# Design review: a nanobody against DNA polymerase III subunit psi

The target is the psi subunit of DNA polymerase III from Ferrimonas, or possibly one domain of it.

Target sequence: MSKLSNKLSLRHTAVLQQMGITPYVVPEKPAELCLVNVDDSALQHPLILDVLALLQLEPSQCKVAPEQATVKAKRYWQLKHDMPTRPTHLNTATLAELAEPAAKRRLWQRLQSWL

The binder is a nanobody of 124 residues, numbered sequentially along the chain instead of by an antibody scheme.

Starting sequence: DVQLVESGGGLVQAGGSLRLSCAASGFTFSDYTMYWGRQAPGKGREWVSGIKKRSGSPAYASSVKGRFTISRDNAKNTLYLQMNNLKPEDTALYYCARVTRRPQSDSLDGLFHWGQGTQVTVSS

Computed backbone of the complex, before any changes:
């Protein structure tokens, strides 16, 4: 029942409503950004907020997850292993490691292609 | 050598309008994403709006969306913020900003070049 309900179009919703059927399923919209390997407190962290401002995003447009596969998003910031930036993935050190000045400099370097 | 000079602030009654300008020099203006921020008395600086480099798309904080319009004129090296339906909560020092390309490992405020700001005061 649940998975079929997620695929209803606006046209199908209108037809069902005319037939007296009320569809309750609202399709999940992908977040603009998912932060991976952090918890909810990350969205209040000063460094995270500065990066979001650079990306012109608000915390309400973001989600957090322990692992990448748990949340659908347009782009991912993985705070685990520092790796080259891809169009859909920013890969940096962990949030704890980003307290170090050298790690912050690498973060700014990785972020440039997304700005 | 980077200079950002804001103007157009002032005192206005609630519901009124103001247009802020930011004159930019010392860099290739069209190559940079530009931002407006503001700081109310006793509060931290907050992001208001941004516009991507070249003729890129605008973005807005939820508190100003539908009331404020950011634009840029790359030929005049000028960034604008049209503010309509102003509220007392919009009272703040408004800053134009550009991202810095130099790593600032110890200071998050060092991510931007900021102007001196222009004061907007909205009375009821």
């Amino acid at each position: 029942m649940s998975k079929l309900s997620n695929k209803l179009s606006l046209r199908h919703t209108a037809v069902l409503q005319q037939m007296g059927i009320t569809p309750y399923v609202v399709p999940e919209k992908p977040a603009e950004l998912c932060l991976v390997n952090v918890d909810d407190s990350a969205l209040q962290h000063p460094l995270i907020l500065d990066v979001l401002a650079l990306l012109q995003l608000e915390p309400s447009q973001c989600k957090v997850a322990p692992e990448q596969a748990t949340v659908k998003a347009k782009r991912y910031w993985q705070l685990k292993h520092d790796m080259p930036t891809r169009p859909t993935h920013l890969n940096t050190a962990t949030l704890a490691e980003l307290a170090e000045p050298a790690a912050k400099r690498r973060l700014w370097q990785r972020l440039q292609s997304w700005l | 050598d980077v200079q950002l000079v804001e103007s157009g602030g002032g005192l206005v009654q609630a519901g009124g309008s103001l247009r802020l300008s930011c004159a930019a020099s010392g860099f290739t203006f069209s190559d940079y994403t530009m931002y407006w921020g503001r700081q109310a008395p006793g509060k931290g600086r907050e992001w208001v709006s941004g516009i991507k480099k070249r003729s890129g798309s605008p973005a807005y904080a939820s508190s100003v969306k539908g009331r404020f319009t950011i634009s840029r004129d790359n030929a005049k090296n000028t960034l604008y913020l049209q503010m309509n339906n102003l509220k007392p909560e919009d009272t703040a020092l408004y800053y134009c900003a550009r991202v810095t390309r130099r790593p600032q490992s110890d200071s998050l405020d060092g991510l931007f070049h900021w102007g001196q700001g222009t004061q907007v005061t909205v009375s009821s």

The site is largely helical. The target presents hydrophobic Leu47, Leu54 and Trp108, with acidic Asp50 and basic Lys104 and Arg105 nearby, and a loop carrying Gln56 and Glu58. At the start, the binder's CDR3 covers the hydrophobic residues, Tyr35 of CDR1 sits against target Leu54 and Gln56, and framework Trp47 and Ser62 meet the loop.

All structures and changes in binding described here are computed, not measured. Each candidate is made from the working design, the best one up to that point.

## 1. Y35M

As long as Y35M is included, the binder is predicted to underperform the starting design. Binder Tyr35 hydrogen-bonds to the backbone of target Leu54 and rests against Leu54 and Gln56. With methionine, the binder cannot be placed reliably. Methionine has neither the ring nor the hydroxyl, so either loss may be responsible. The change is dropped.

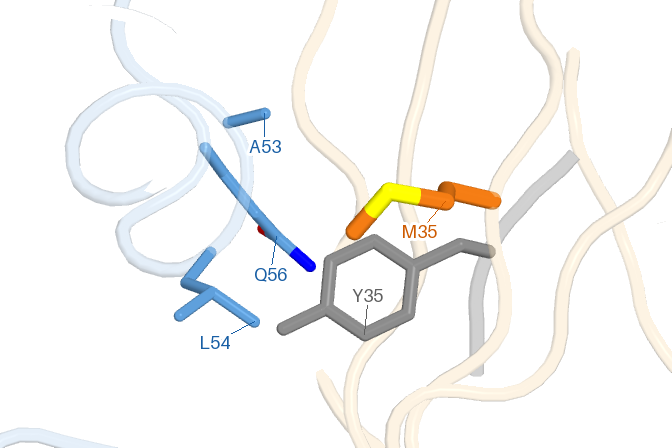
Close-up of Y35M, with the old side chain in gray, the new one in orange, and target Ala53, Leu54 and Gln56 in blue. In every panel, a dashed line is a polar contact in that particular model; the text follows the consensus of the predictions, so the two can differ.

## 2. L111E

According to the structural model, L111E decreases binding to the target. Leu111, in the binder's CDR3, lies against target Leu54 and Trp108, and the glutamate variant yields no trustworthy complex. Burying a carboxylate on this hydrophobic surface, near target Asp50, is probably costly. Leucine stays.

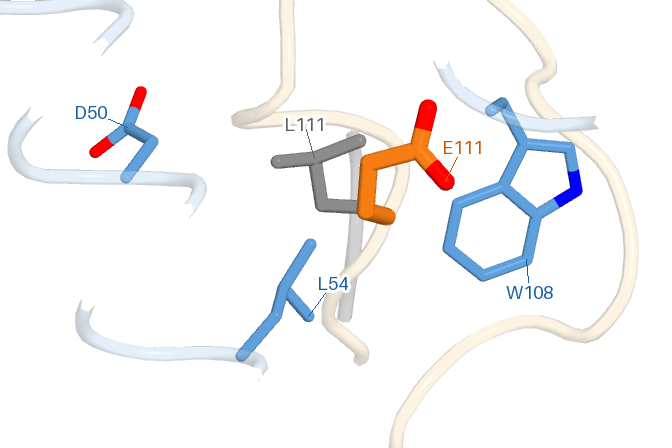
L111E is shown beside target Asp50, Leu54 and Trp108.

## 3. V99F

Introducing V99F is expected to lower binding to the target. Binder Val99, in CDR3, only grazes target Leu54 and Leu115, and with phenylalanine the binding arrangement becomes uncertain. A light contact need not mean there is space to fill, and the ring may crowd its neighbours. Valine is retained.

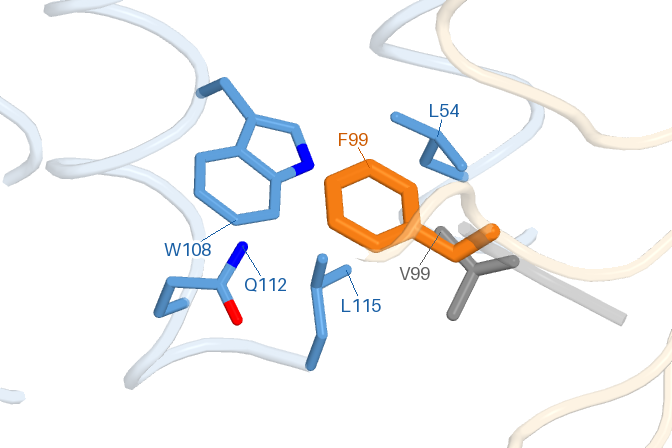
V99F is shown with target Leu54, Trp108, Gln112 and Leu115.

## 4. K52N and S107D

What the K52N and S107D variant does to predicted binding, relative to the working design, is reduce it. Binder Lys52, in CDR2, brushes target Gln56, while Ser107, in CDR3, has no lasting contact. The candidate has no dependable pose, and such sparse original contacts neither explain the loss nor assign it to one change. Both are dropped.

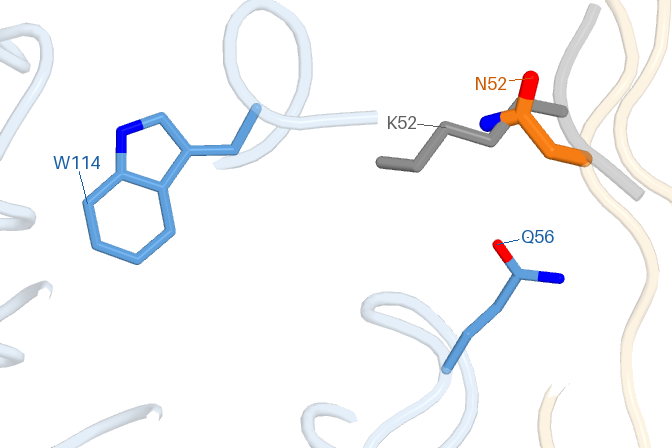
K52N is shown near target Gln56 and Trp114.

## 5. S105Y and S107D

The predicted affinity conferred by S105Y with S107D roughly equals that of the working design. In the binder's CDR3, Ser105 leans on target Arg105, whereas tyrosine only skims target Pro101. Binder position 107 makes no consistent contact as serine or aspartate. The larger ring apparently finds little useful surface, and neither change is kept.

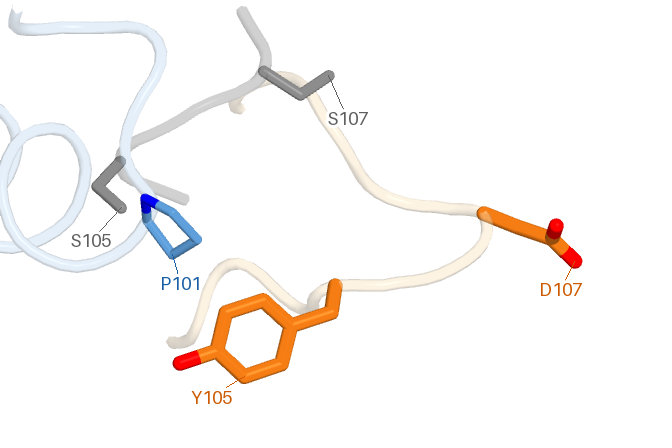
S105Y and S107D are shown with target Pro101, the old binder laid onto the new pose.

## 6. Y35W and F112I

The model's output for Y35W with F112I is impaired binding to the target. Binder Tyr35 and CDR3 Phe112 both bear on target Leu54, and the candidate settles into no convincing arrangement. Tryptophan lacks the tyrosine hydroxyl and isoleucine gives up a flat aromatic face, so either could disturb the fit around Leu54. Both are set aside.

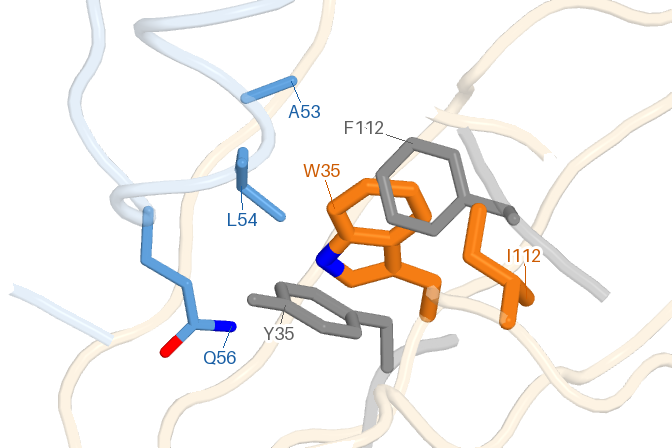
Y35W and F112I are shown with target Ala53, Leu54 and Gln56.

## 7. Y35W and R101Q

With Y35W and R101Q included, the binder is predicted to fall behind the working design. Binder Arg101, in CDR3, has only marginal contact with target Gln112, whereas Tyr35 bonds to the target backbone. The new contacts cannot be read with confidence. Y35W is the natural suspect, since it also appears in candidate 6, but it is not tested alone. Neither change is adopted.

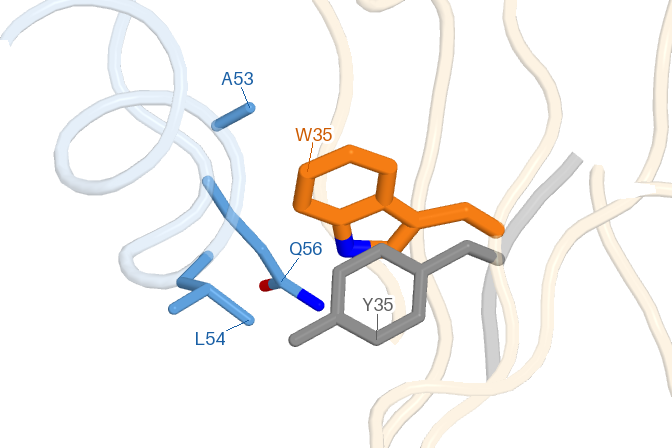
Y35W is shown beside target Ala53, Leu54 and Gln56.

## 8. L111M

According to the structural model, L111M leaves binding essentially unaffected. Binder Leu111 contacts target Leu54 and Trp108, and methionine keeps the Trp108 contact. Set beside the glutamate result, this suggests that the position accepts another nonpolar side chain of similar size. The working design keeps leucine.

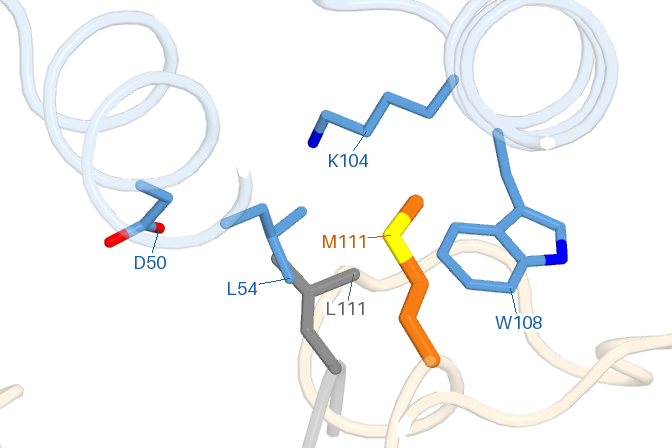
L111M is shown among target Asp50, Leu54, Lys104 and Trp108.

## 9. V99F and P103L

Introducing V99F with P103L is predicted to lower binding. Both CDR3 residues touch the target lightly, Val99 at Leu54 and Leu115, and Pro103 at Arg105 and Trp108. No reliable complex emerges for the candidate. V99F is already unfavorable alone, so P103L fails to rescue it, though its own effect is unknown. The starting sequence remains the working design.

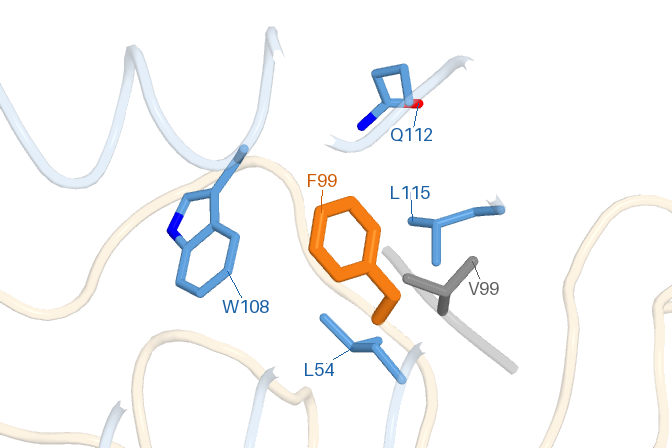
V99F is shown near target Leu54, Trp108, Gln112 and Leu115.

## 10. L108F

What L108F does to modelled binding, relative to the working design, is improve it. Binder Leu108, in CDR3, lies across target Leu47, Asp50 and Trp108, while phenylalanine settles on Asp50 and Leu54. Its broad ring may suit this helix face better.

Elsewhere, binder Lys52 and Lys65 gain contact with target Gln56 and Glu58 respectively, and the backbone of binder Asp106 hydrogen-bonds to target Trp108. Binder Trp47 leaves Gln56, and Ser62 loses its backbone bond to Glu58, so the benefit may not be purely local. L108F is carried forward.

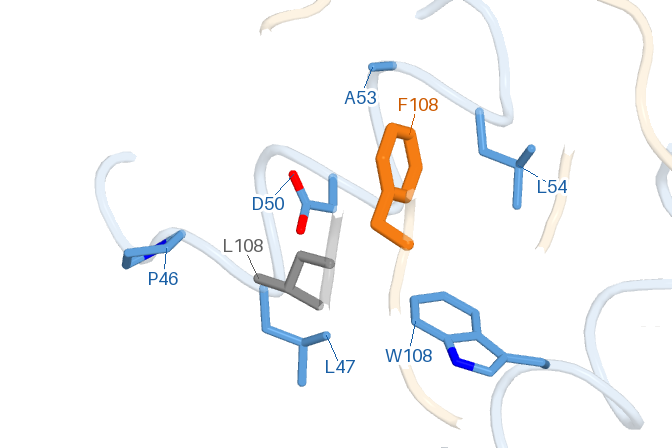
L108F is shown with target Pro46, Leu47, Asp50, Ala53, Leu54 and Trp108.

## 11. T33Y

The computed affinity conferred by T33Y trails that of the working design by a wide margin. Binder Thr33, in CDR1, sits against target Gln56. Tyrosine hydrogen-bonds to that residue, but the binder shifts, losing the Ile51 backbone bond and Lys52 contact to Gln56, even as Trp47 and Ser62 recover contacts with the target loop. The bulkier side chain seems to gain its hydrogen bond at the expense of the overall fit. Threonine stays.

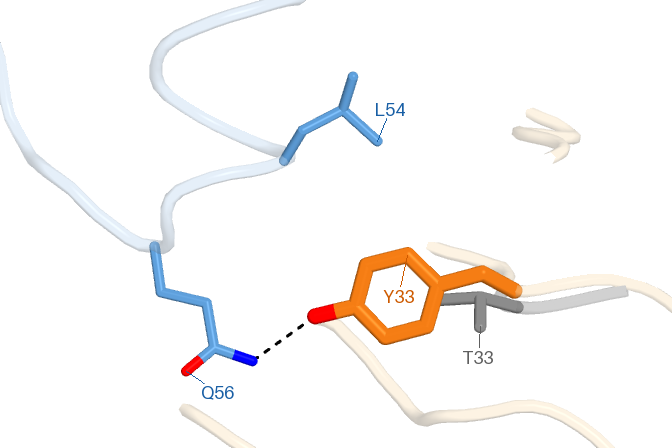
T33Y is shown with target Leu54 and Gln56, the old binder superimposed on the new pose.

## 12. R102F and S105L

For R102F with S105L, the model returns improved binding to the target. Binder position 102, in CDR3, has no persistent contact before or after. Ser105 only grazes target Arg105 and Trp108, whereas leucine nestles against target Lys104, Leu107 and Trp108, plausibly using the lysine's hydrocarbon stem as part of a nonpolar patch.

The pose moves, bringing binder Trp47 onto target Gln56 and Glu58 and loosening Thr33 and Ile51 from Gln56. The contacts point to the leucine, but this pair cannot apportion the credit. Both changes join L108F in the working design.

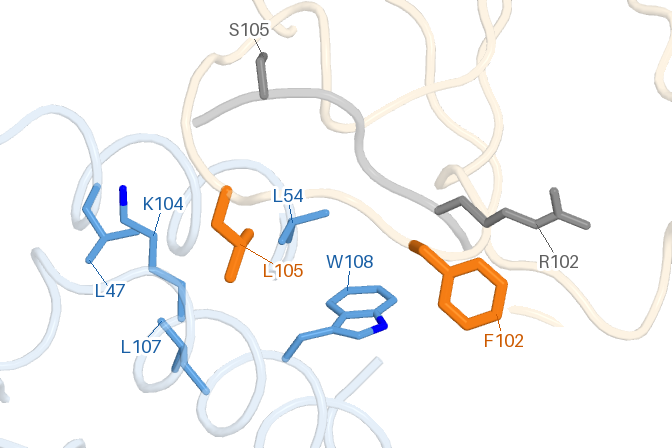
S105L and R102F are shown with target Leu47, Leu54, Lys104, Leu107 and Trp108, the old binder laid onto the new pose.

## 13. Y35P

As long as it carries Y35P, the binder is expected to underperform the working design. Proline gives up the tyrosine's hydrogen bond and its contacts with target Leu54 and Gln56, and scarcely reaches Ala53. The binder repositions, gaining a salt bridge from its Arg45 to target Asp50 but pulling Leu105 off target Lys104 and Leu107. Tyr35 appears to help set the whole pose, and it is retained.

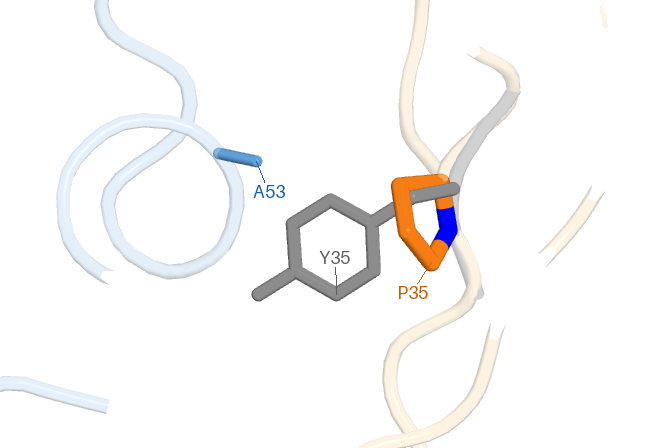
Y35P is shown beside target Ala53, with the old binder overlaid on the new pose.

## 14. K53F and L105D

According to the structural model, K53F with L105D sharply decreases binding. Binder Lys53, in CDR2, has a faint contact with target Leu115 that phenylalanine does not keep. Aspartate abandons the leucine's place on target Lys104, Leu107 and Trp108, merely brushing Arg105, and the pose shifts. L105D removes more contact and is the likelier cause, though the pair does not isolate it. Both are dropped.

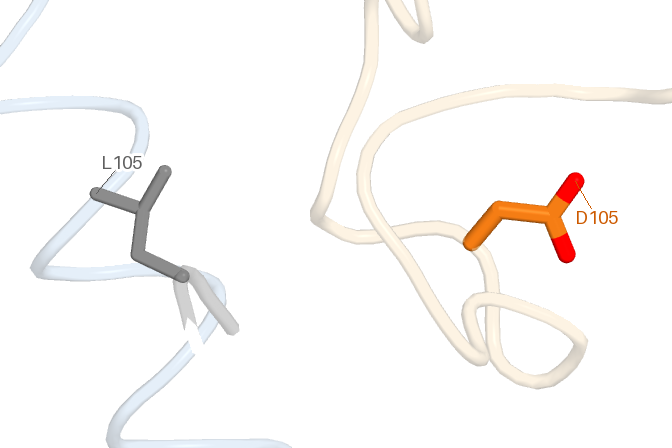
L105D is shown with the old binder laid onto the new pose and no target residues drawn.

## 15. L105D and S107T

Introducing L105D with S107T is predicted to lower binding greatly. Binder Asp105 makes only glancing contact with target Arg105 and Trp108, and position 107 trades a light touch on target Asp50 for one on Trp108. In the altered pose, binder Asp106 reaches target Pro101 and Lys104, while Val99 comes off target Leu54. Losing the leucine's nonpolar contacts is again a plausible cause. Neither change is kept.

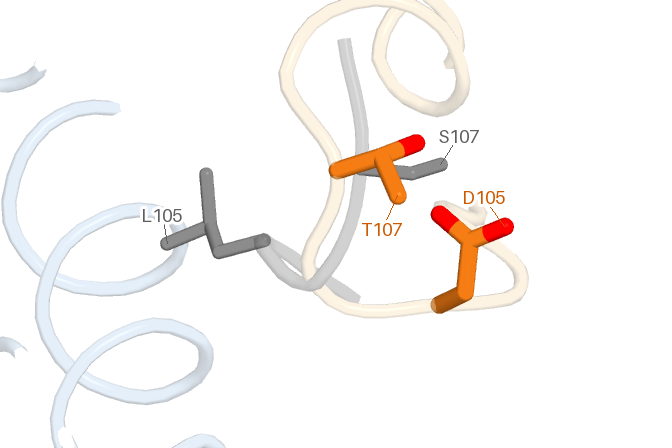
L105D and S107T are shown with the old binder superimposed on the new pose and no target residues drawn.

## 16. S107T and L111W

What S107T with L111W does to computed binding is reduce it. Binder Leu111 now rests on target Asp50 and Leu54, and tryptophan spreads over Val51, Leu54 and Trp108. Threonine loses the serine's slight contact with Asp50. Binder Thr33 and Ile51 regain target Gln56, but Ser62 loses its hydrogen bonds to target Glu58 and Val99 leaves Leu54. The indole may be too bulky, although S107T could contribute. The working design is unchanged.

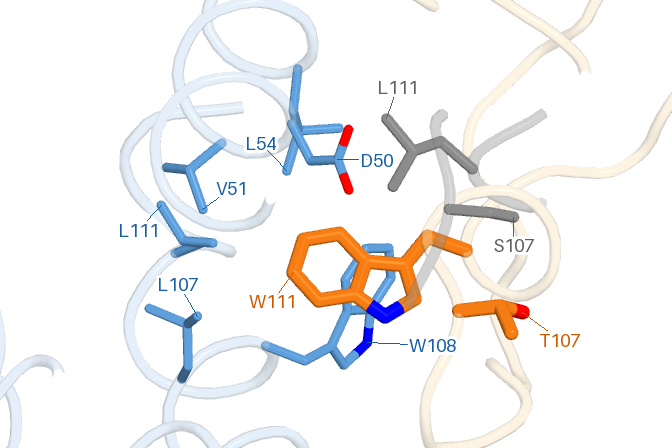
L111W and S107T are shown with the target's Asp50, Val51, Leu54, Leu107, Trp108 and Leu111.

## 17. L105D

The predicted affinity conferred by L105D alone falls far below that of the working design. Close contact with target Lys104, Leu107 and Trp108 gives way to a weak touch on Arg105 and Trp108, and the shifted binder lifts Trp47 off target Gln56 and Glu58. This change is thus enough to account for candidates 14 and 15. Despite its basic residues, the patch seems to favor a nonpolar partner over an opposite charge. Leucine stays.

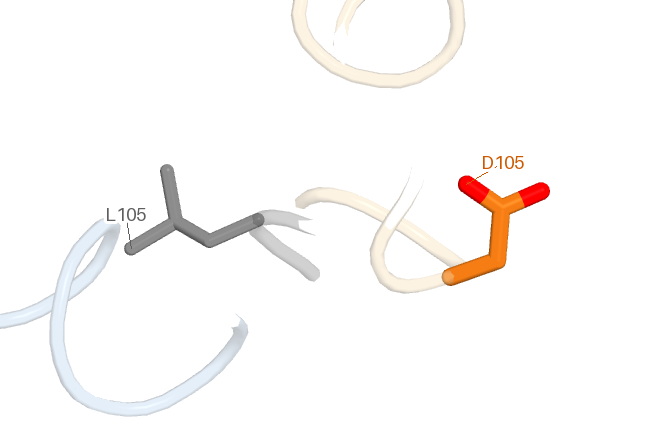
L105D is shown without target residues, the old binder overlaid on the new pose.

## 18. L105S

The model's output for L105S is impaired binding to the target. Serine, the original residue, leaves the leucine's patch and only skims target Arg105 and Trp108, and the binder shifts much as it does with aspartate. Because binder Phe102 is still present, this isolates a contribution from Leu105. The penalty is smaller than for aspartate, perhaps because serine brings no charge to desolvate. The reversion is not kept.

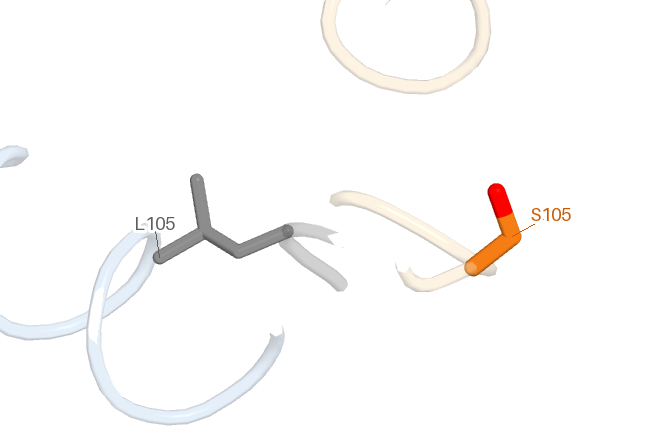
L105S is shown without target residues, the old binder laid onto the new pose.

## 19. I51T

With I51T included, the binder is predicted to outbind the working design. Binder position 51, in CDR2, makes only slight contact with target Gln56 as either residue, so its own contacts do not explain the gain. A new hydrogen bond joins the backbone of binder Met34 to Gln56, suggesting that the smaller side chain lets the neighbouring CDR1 settle differently. I51T is carried forward.

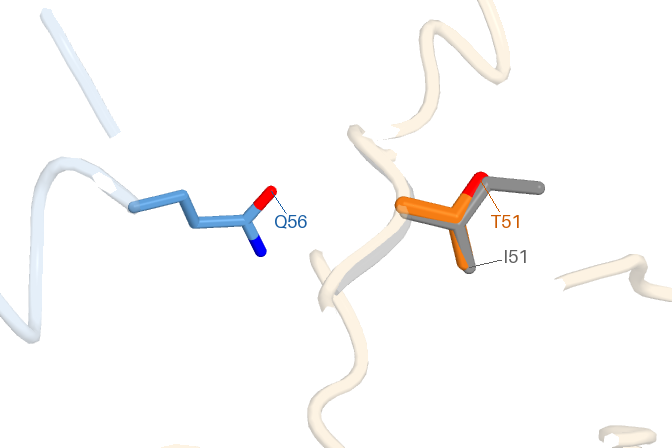
I51T is shown beside target Gln56.

## The resulting design and what the target favors

The best design overall combines I51T, R102F, S105L and L108F. It is predicted to bind far better than the start, and its interface is modelled with confidence.

Final sequence: DVQLVESGGGLVQAGGSLRLSCAASGFTFSDYTMYWGRQAPGKGREWVSGTKKRSGSPAYASSVKGRFTISRDNAKNTLYLQMNNLKPEDTALYYCARVTRFPQLDSFDGLFHWGQGTQVTVSS

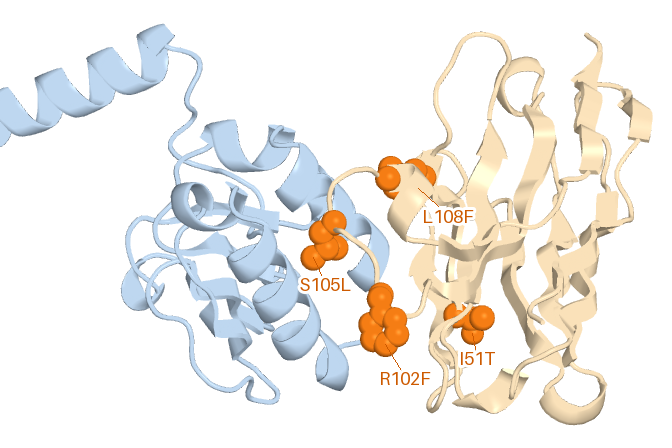
The whole final complex is shown with the target in pale blue, the binder in pale orange, and side chains that differ from the start as orange spheres.

The predictions favor nonpolar cover for target Leu54 and Trp108. Binder Tyr35, Val99, Leu111 and Phe112 surround Leu54, while Val99, Pro103 and Leu105 lie against Trp108, which also hydrogen-bonds to the backbone of binder Arg101. Leucine is preferred at binder position 105, where it also reaches target Lys104 and Leu107; tyrosine, tried only in a pair on the starting design, brings no gain. Phenylalanine is preferred over leucine at binder position 108, where it ends up against target Ala53. Position 111 suits a medium-sized nonpolar residue such as leucine or methionine. Binder Phe102 has no demonstrated role of its own.

Around the target loop, the predictions favor well-placed hydrogen bonds: binder Tyr35 to the backbone of target Leu54, the Met34 backbone to target Gln56, and Ser62 to target Glu58. Binder Trp47 lies across Gln56 and Glu58, and threonine is the preferred residue tried at binder positions 33 and 51.

The predictions argue against replacing binder Tyr35, placing acidic residues at 105 or 111, or adding large rings at 33, 99 and possibly 111. On this site, a new hydrogen bond or a larger side chain appears to help only when the rest of the interface can accommodate it.